User: The target is gamma-glutamylcyclotransferase AIG2-like domain-containing protein.

Target sequence: MDSKTLYFGYGSNLNRSDWERWCAEKGYDASLLTPVEAAWLPDFSLRFHYRSSGRKGGAADVVPDCRGTAVPGMLFSLSEEAWDQLDKKEGHPRYYTRCPVRVITTSGDLVDATTYVVVSEKREPQLVPPADEYHAVVLDGLLNHKLPIEHLKKAIESFEANSTLEHVFVYGTLMQGEQRWPQLSSWSSHVQQGSISGGLYHLGAYPGLRLDEQGTVHGELHRCEDITNALAVFDQIEGCDEANPLSGLYLRAPVQVNVEGVPVWAWTYVINRLPADAQRLERGRWVR

Starting minibinder: MVSEEDLKKIKEITEKVLEKHKKKYEEILKNSKSDEELRKNLRKLLDDIAFDISHELNNYAEEVGDEDVFKLVNLIGKYFGDLKNFV

Predicted structure:
């Protein structure tokens, strides 16, 4: 049992009441599962294709999917005892199996975690809709953690739905009128001014973003209808390294963008490190 | 393609970053107590070097604004980022 690994939950375990009820039925200590931070599982989509007798309908799964997909959820810390309890709740190894994943926290950090996925022989080749009670459990869990619900809505309506984020937030040389704008412009179908929480740094000829800081960063929210191919281009531009994400210049991460008071989740690019010559841009606006 | 002037500058920047890290490299060789500690420290140093190279070369590329220069500096950054996998 890997007691040092964080657990990434994307389904019913987002709902504290559901976990507490299960623990009470078994005589377990519900406090041993402790929420840490919201996070996103990139390159995965939420699916309902596994029939659970206990839930009387579809139960949540995640599957690998194309670039631009991500499943929101929560990181939890657990004791060794809680890992055994979680295994029992997930029916490990007969129904769900442990899966090592890397998730991106809302602070912009890449974190190793363990999640549960449905074993391949239990995955049905069609939609298995959740029962209303299970759907409500997952929905309430997401809302209580202030996570978006659009991926859940899509997944219960269509077997092949993708958990896609279609927007990109840019704050530097990719913005309109900046040096690299021509490389973004062909992919963007709509642009809005927006802002995010975080710190912006002057790195010389280009800026860097940190999400784990107080402050406001101003930029542009672009909608890209072909997000999968657009991100392939942008990741190359930003020096992202798929195999070694922390070795690249930037990490691509989800961020909540404020557009005139309306939140929109989008992809953005976070500088992996602040070089010694970095200078904070206190107004949160890129100036060369 | 990338000009001779750009190639010369890229080489100079890369060499400057490597020289900046030379003292730390020498300290790691001298002070590591085991093969495992040596490999761990070298992997971290190589990762630090890779980031510094990527940062300094991206600054150069952004000043020049040439897409061929961007492609070359990104390729160099990737290759340095992979070096830790050989330790």
């Amino acid at each position: 049992m890997d007691s040092k690994t964080l657990y990434f939950g994307y389904g019913s375990n987002l709902n504290r009441s559901d976990w507490e009820r299960w623990c009470a039925e078994k005589g377990y200590d519900a406090s041993l599962l402790t929420p840490v931070e919201a996070a996103w599982l990139p390159d995965f989509s939420l699916r309902f294709h596994y029939r659970s007798s206990g839930r009387k309908g579809g139960a949540a799964d995640v599957v690998p999917d194309c670039r631009g997909t991500a499943v929101p959820g929560m990181l939890f810390s657990l004791s060794e005892e809680a890992w055994d309890q979680l295994d029992k709740k997930e029916g490990h190894p007969r129904y769900y199996t442990r899966c090592p994943v890397r998730v991106i926290t809302t602070s912009g950090d890449l974190v190793d975690a363990t999640t549960y996925v449905v074993v391949s022989e239990k995955r049905e080749p069609q939609l298995v809709p959740p029962a209303d009670e299970y759907h409500a459990v997952v929905l309430d869990g997401l809302l209580n953690h202030k996570l978006p619900i659009e991926h859940l809505k899509k997944a219960i309506e269509s077997f092949e739905a993708n958990s896609t984020l279609e927007h990109v937030f840019v704050y530097g040389t990719l913005m309109q009128g900046e040096q690299r704008w021509p490389q973004l412009s062909s992919w963007s179908s709509h642009v809005q001014q927006g802002s995010i929480s975080g710190g912006l740094y002057h790195l010389g000829a280009y800026p860097g973003l940190r999400l784990d800081e107080q402050g406001t960063v101003h930029g542009e929210l672009h909608r890209c209808e072909d997000i999968t191919n657009a991100l392939a281009v942008f990741d190359q531009i930003e020096g992202c390294d798929e195999a070694n994400p922390l070795s690249g210049l930037y990490l691509r991460a989800p961020v909540q963008v404020n557009v005139e008071g309306v939140p929109v989740w989008a992809w953005t690019y976070v500088i992996n490190r602040l070089p010694a010559d970095a200078q904070r841009l206190e107004r949160g606006r890129w100036v060369r | 393609m990338v000009s001779e002037e750009d190639l010369k500058k890229i080489k100079e920047i890369t060499e400057k970053v490597l020289e900046k890290h030379k003292k730390k490299y020498e300290e790691i060789l001298k002070n590591s107590k085991s093969d495992e500690e040596l490999r761990k420290n070298l992997r971290k140093l190589l990762d630090d070097i890779a980031f510094d190279i990527s940062h300094e070369l991206n600054n150069y590329a952004e000043e020049v604004g040439d897409e061929d220069v961007f492609k070359l500096v990104n390729l160099i950054g990737k290759y340095f980022g992979d070096l830790k996998n050989f330790v």

Advisor: All structures here, and all verdicts on whether a mutation helps binding, are computed rather than measured.

User: In the first trial, is the binder with Phe51→Lys/Glu62→Ile a weaker or stronger partner for the target?

Advisor: Far weaker, by prediction. In the binder's second helix, Phe51 rests against the target's Leu249, Ile271, Arg273 and Pro275, and Glu62 against its Thr173, Ala205 and Tyr206. The variant cannot be placed reliably on the target. A charge in a largely nonpolar patch is a plausible cause, but the mutations are not separated. The starting design remains the baseline.

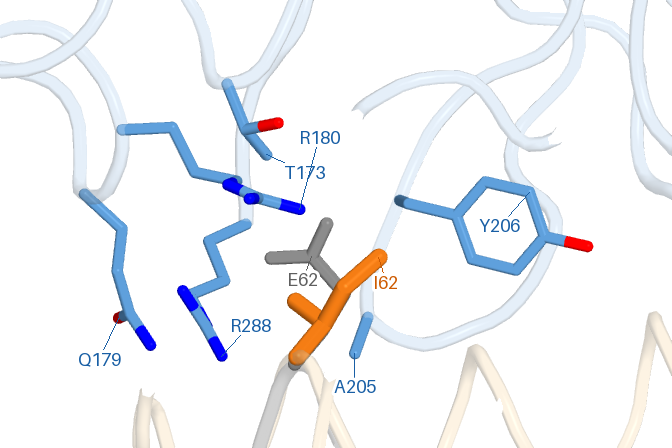
Glu62→Ile overlaid on the earlier pose, with the old side chain gray, the new one orange and target residues, including Thr173, Ala205 and Tyr206, blue. The close-ups each come from a single predicted structure, whose polar contacts are dashed; only those that persist from model to model count as bonds in the text.

User: Would Asp47→Ile be a gain or a loss for binding?

Advisor: Neither is predicted. Aspartate hydrogen-bonds to the target's Ser247 and Arg273, whereas isoleucine leans on its Leu246. Trading polar contacts for a nonpolar one seems to come out even, and the baseline stays.

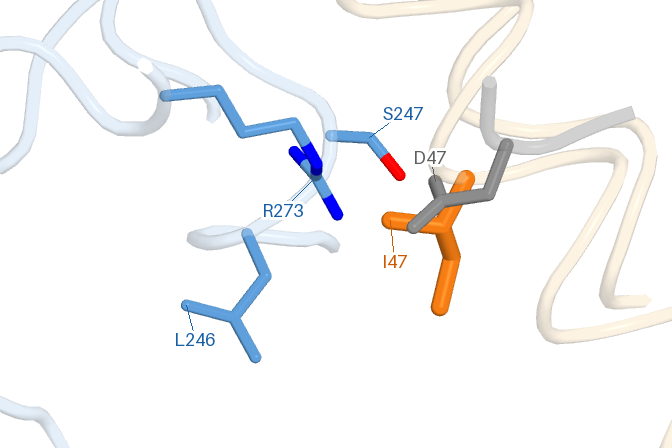
Asp47→Ile beside target Leu246, Ser247 and Arg273.

User: Would swapping the baseline for Glu63→Ser improve our hit?

Advisor: No, it is modelled as a lateral change and is not kept. Glutamate lies against the target's Ala205, which serine only grazes, so that contact probably matters little.

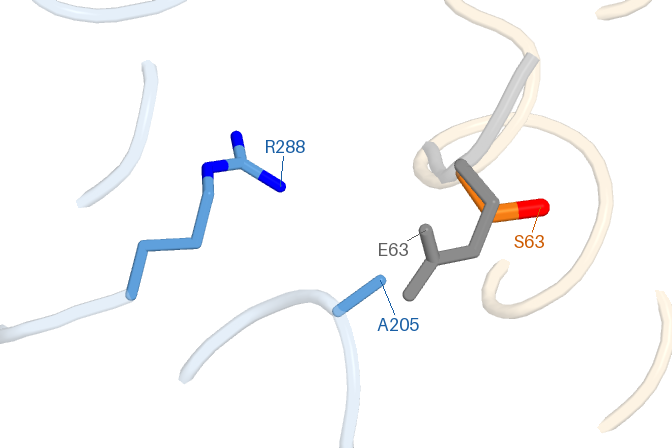
Glu63→Ser beside target Ala205 and Arg288.

User: What does Glu62→Tyr do to affinity?

Advisor: Predicted affinity increases. Tyrosine keeps glutamate's contacts with the target's Thr173, Ala205 and Tyr206, adds packing against Gln179 and Arg180, and hydrogen-bonds to Thr173. A broad ring with a polar tip seems to suit this partly polar site. This variant becomes the baseline.

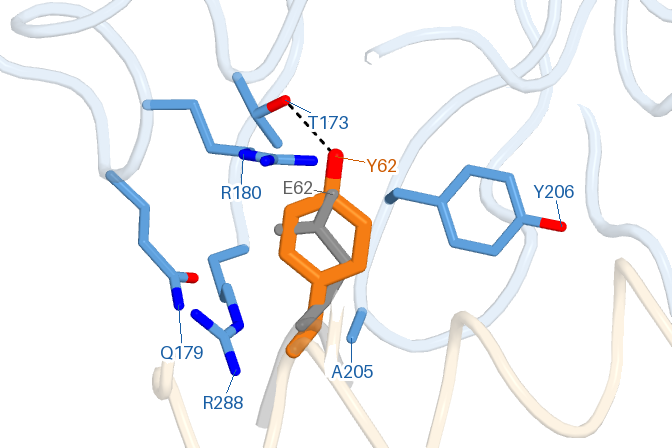
Glu62→Tyr among target Thr173, Gln179, Arg180, Ala205 and Tyr206.

User: How does Asn59→Gln compare with that baseline?

Advisor: It is expected to outperform it. Both amides hydrogen-bond to the target backbone at Leu203 and Ala205 and touch target Tyr206, but glutamine also hydrogen-bonds to that tyrosine, perhaps thanks to its longer reach. Gln59 is carried forward with Tyr62.

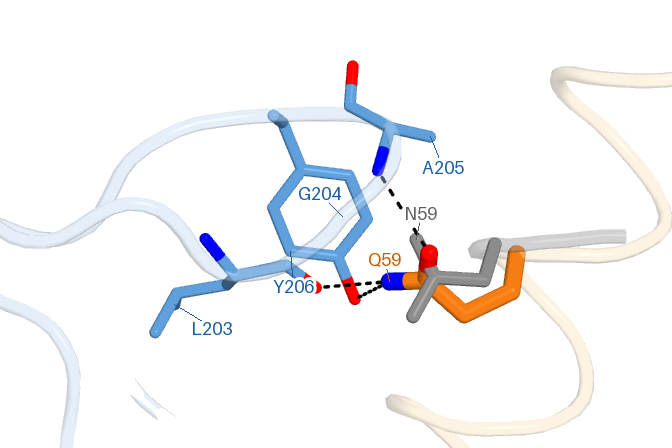
Asn59→Gln beside target Leu203, Gly204, Ala205 and Tyr206.

User: Would ordering Phe51→Gly give me a better binder?

Advisor: No, the prediction is a far worse one. The baseline's ring covers the target's Leu249, Ile271, Asn272 and Arg273; with glycine, no dependable complex emerges. Glycine removes that packing and may also loosen the helix, so Phe51 stays.

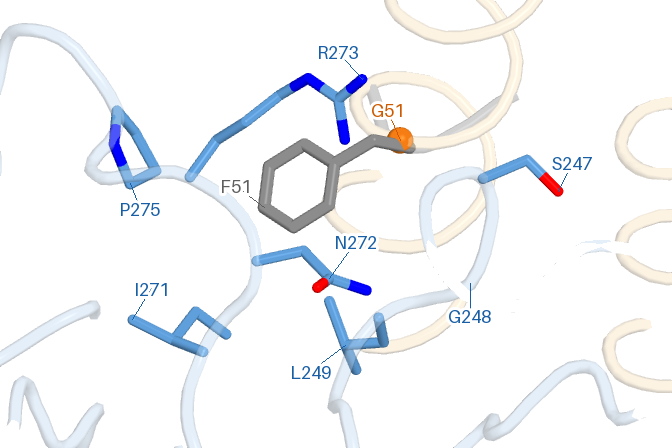
Phe51→Gly overlaid on the earlier pose, near target Leu249, Ile271, Asn272 and Arg273.

User: Is the Ser54→Val variant a weaker or stronger partner?

Advisor: Weaker, the prediction suggests. Serine only brushes the target's Tyr206 and Leu249, and valine settles against Leu249. However, the binder's Asp47, Ala50 and Phe51 lose contacts with target Ser247. Valine branches close to the backbone and may nudge the helix out of place. It is dropped.

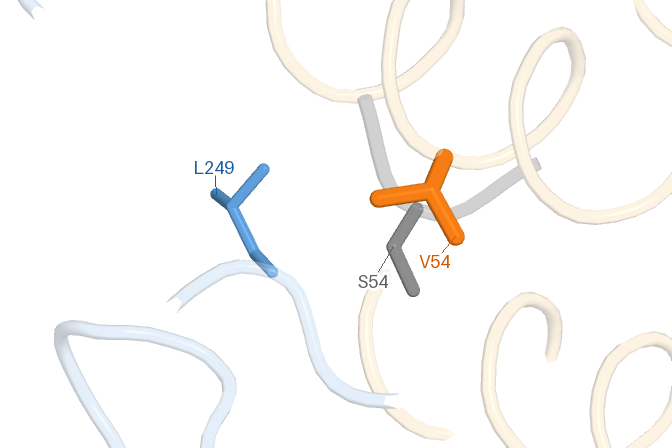
Ser54→Val beside target Leu249.

User: Would Gln59→Thr/Tyr62→Lys be a gain or a loss?

Advisor: A large predicted loss. The pair removes the amide that bonds to the target's Leu203, Ala205 and Tyr206, along with the ring lying against its Thr173, Gln179 and Arg180. The variant's placement is too uncertain to assign new contacts, and neither mutation can be blamed alone. The baseline stands.

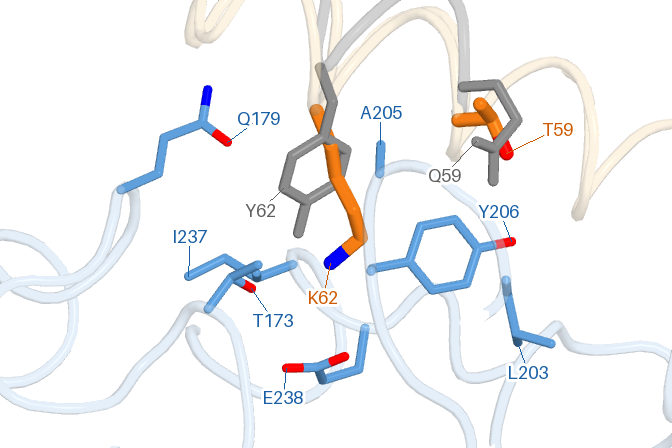
Gln59→Thr/Tyr62→Lys with target residues including Thr173, Gln179, Leu203 and Tyr206.

User: Would going back with Tyr62→Glu improve our hit?

Advisor: No, it is a predicted setback. Glutamate forms a salt bridge with the target's Arg180 and a hydrogen bond to its Gln179, but gives up tyrosine's wider packing and its bond to target Thr173. The binder's Glu67 also loses its own salt bridge to that arginine. The ring appears to be worth more than the charge, and it stays.

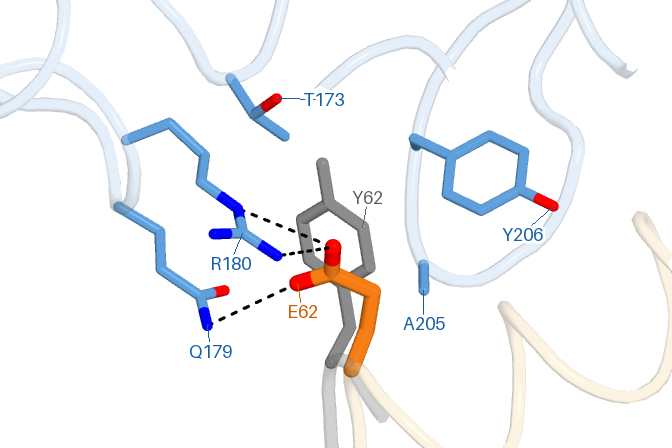
Tyr62→Glu among target Thr173, Gln179, Arg180, Ala205 and Tyr206.

User: How does Gly81→Tyr affect affinity?

Advisor: Computed affinity decreases. This glycine, in the binder's third helix, uses its backbone to hydrogen-bond to the target's Asn244. Tyrosine instead presses on the target's Ser247 and Gly248, while the binder's Asp47, Ala50 and Phe51 lose contacts with that serine. The added bulk may crowd the target loop, and glycine is retained.

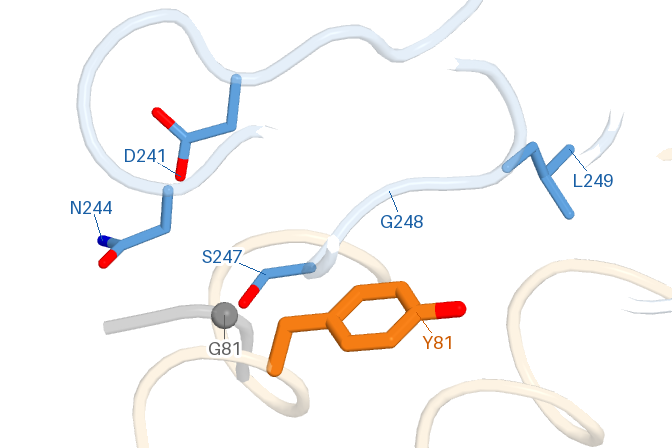
Gly81→Tyr near target Asn244, Ser247 and Gly248.

User: How does Phe70→Asn/Lys78→Asn compare with the baseline?

Advisor: It probably matches it in predicted binding. Asn70 touches the target's Arg180 as phenylalanine does. Where lysine only skims the target's Asp241, Asn78 sits against it and hydrogen-bonds to the backbone of target Cys240. Losses elsewhere, including binder Phe51's backbone bond to target Ser247, may offset this. Neither mutation is kept.

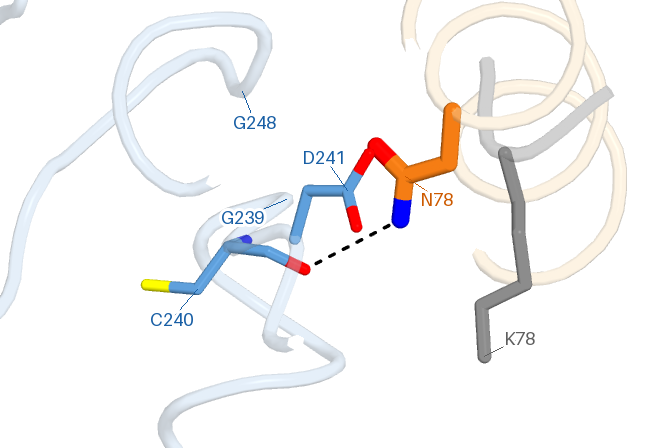
Lys78→Asn near target Gly239, Cys240 and Asp241.

User: Would ordering Phe51→Met give me a better binder?

Advisor: No, a far worse one is expected. Methionine reaches the target's Arg273 and Pro275 but lacks the ring's contacts with Leu249, Ile271 and Asn272. The salt bridge from binder Asp48 to target Arg273 also goes. Being hydrophobic is apparently not enough here, and the flat, rigid shape seems to matter. Phe51 remains.

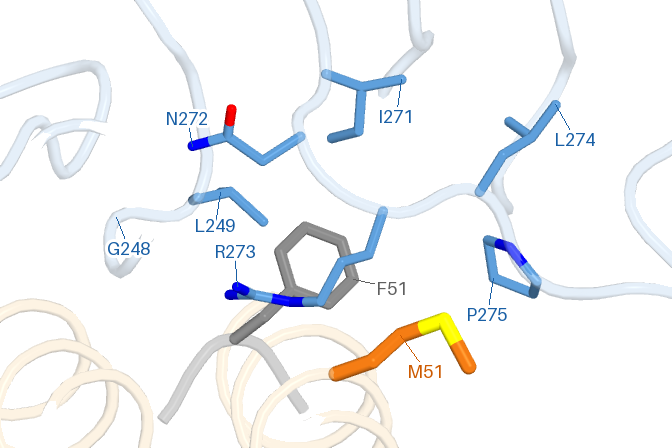
Phe51→Met among target Leu249, Ile271, Arg273 and Pro275.

User: Is the Asn58→His variant a weaker or stronger partner?

Advisor: Neither, as modelled. Both side chains nestle against the target's Tyr206 and Leu249, so the ring seems to add little. The baseline keeps asparagine.

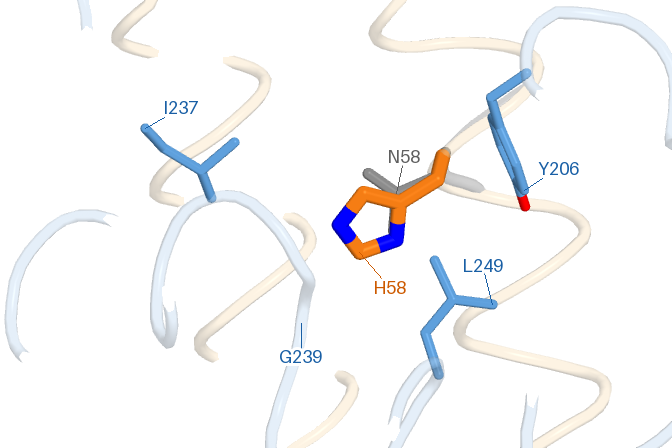
Asn58→His near target Tyr206 and Leu249.

User: Would His55→Pro be a gain or a loss?

Advisor: A severe loss is predicted. Histidine fits against the target's Leu203, Tyr206 and Pro275 and hydrogen-bonds to Tyr206, while the proline variant has no trustworthy bound arrangement. Proline lacks the backbone NH that a helix relies on, so it probably distorts the second helix. It is not adopted.

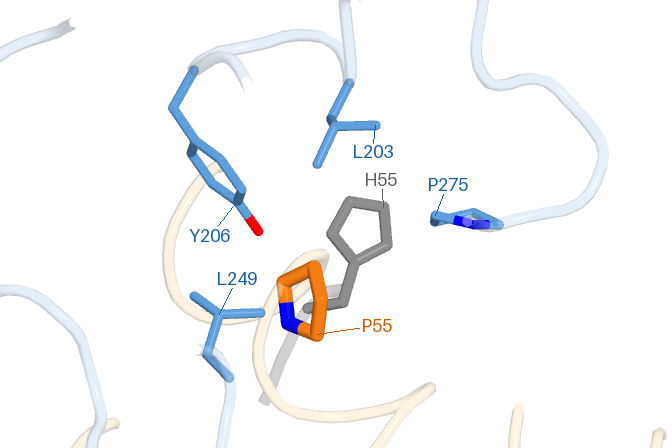
His55→Pro overlaid on the earlier pose, near target Leu203, Tyr206, Leu249 and Pro275.

User: Would switching to Tyr62→Arg improve our hit?

Advisor: No, it is a major computed setback. Arginine forms a salt bridge with the target's Glu238 and bonds to the backbone of its Ile237, but abandons tyrosine's packing on target Thr173, Gln179, Arg180 and Ala205. Contacts with target Ser247 are lost too. Again, a new salt bridge seems unable to replace the ring, and Tyr62 stays.

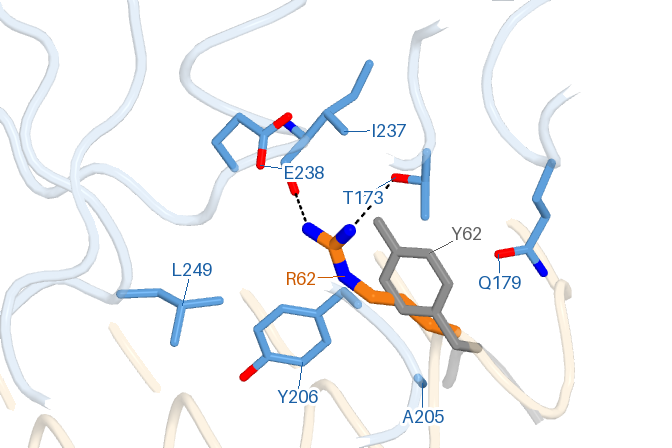
Tyr62→Arg near target Thr173, Gln179, Tyr206, Ile237 and Glu238.

User: What is the effect of Ser54→Arg/His55→Phe on affinity?

Advisor: Modelled affinity increases. Where serine makes little contact, Arg54 forms a salt bridge with the target's Asp241, bonds to the backbone of its Gly239 and lies along its Gly248 and Leu249. Phe55 loses histidine's side-chain hydrogen bond to target Tyr206, but keeps the packing and extends it to target Leu249. Either mutation or both could be responsible, and both are carried forward.

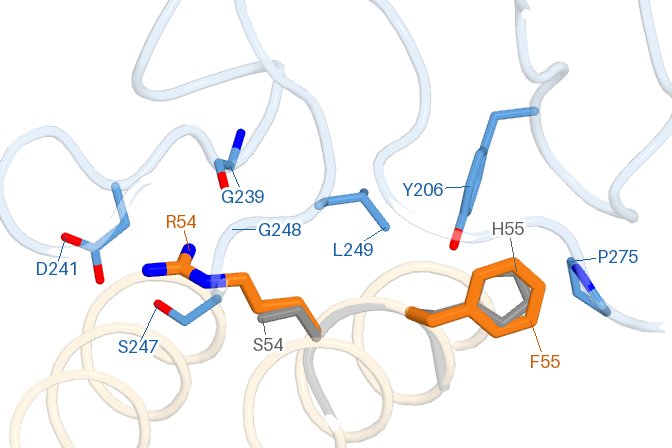
Ser54→Arg/His55→Phe near target Tyr206, Gly239, Asp241, Leu249 and Pro275.

User: Which design is best overall?

Advisor: The one carrying Ser54→Arg/His55→Phe/Asn59→Gln/Glu62→Tyr. It is predicted to bind far better than the starting design, with a confidently modelled interface.

Final sequence: MVSEEDLKKIKEITEKVLEKHKKKYEEILKNSKSDEELRKNLRKLLDDIAFDIRFELNQYAYEVGDEDVFKLVNLIGKYFGDLKNFV

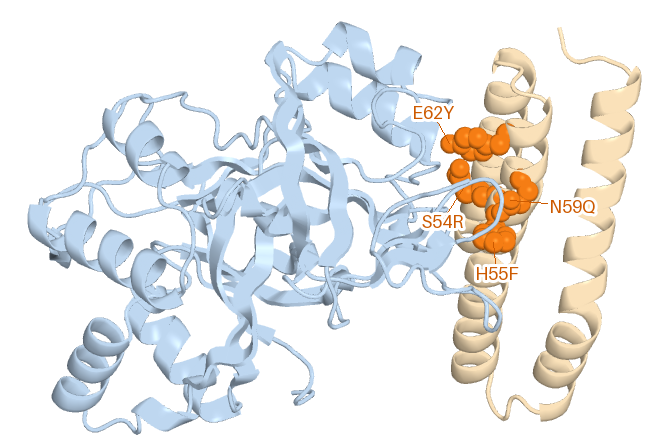
The whole final complex, with the target pale blue, the binder pale orange and side chains that differ from the start as orange spheres.

User: What does this target want from a binder?

Advisor: The predictions favor an interface carried mainly by the binder's second helix. They favor phenylalanine at 51 against the target's Leu249 and Ile271, tyrosine at 62 against its Thr173, Gln179 and Arg180, and glutamine at 59 bonding to its loop from Leu203 to Tyr206. They also favor arginine at 54, reaching target Asp241, together with phenylalanine at 55, though these are tested only as a pair. Binder positions 47, 58, 63, 70 and 78 tolerate the substitutions tried without benefiting.

The predictions argue against giving up the rings at binder positions 51 and 62, even for a flexible hydrophobic chain at the first or a salt bridge at the second. They also disfavor proline at 55, valine at 54 and a bulky tyrosine in place of the glycine at 81.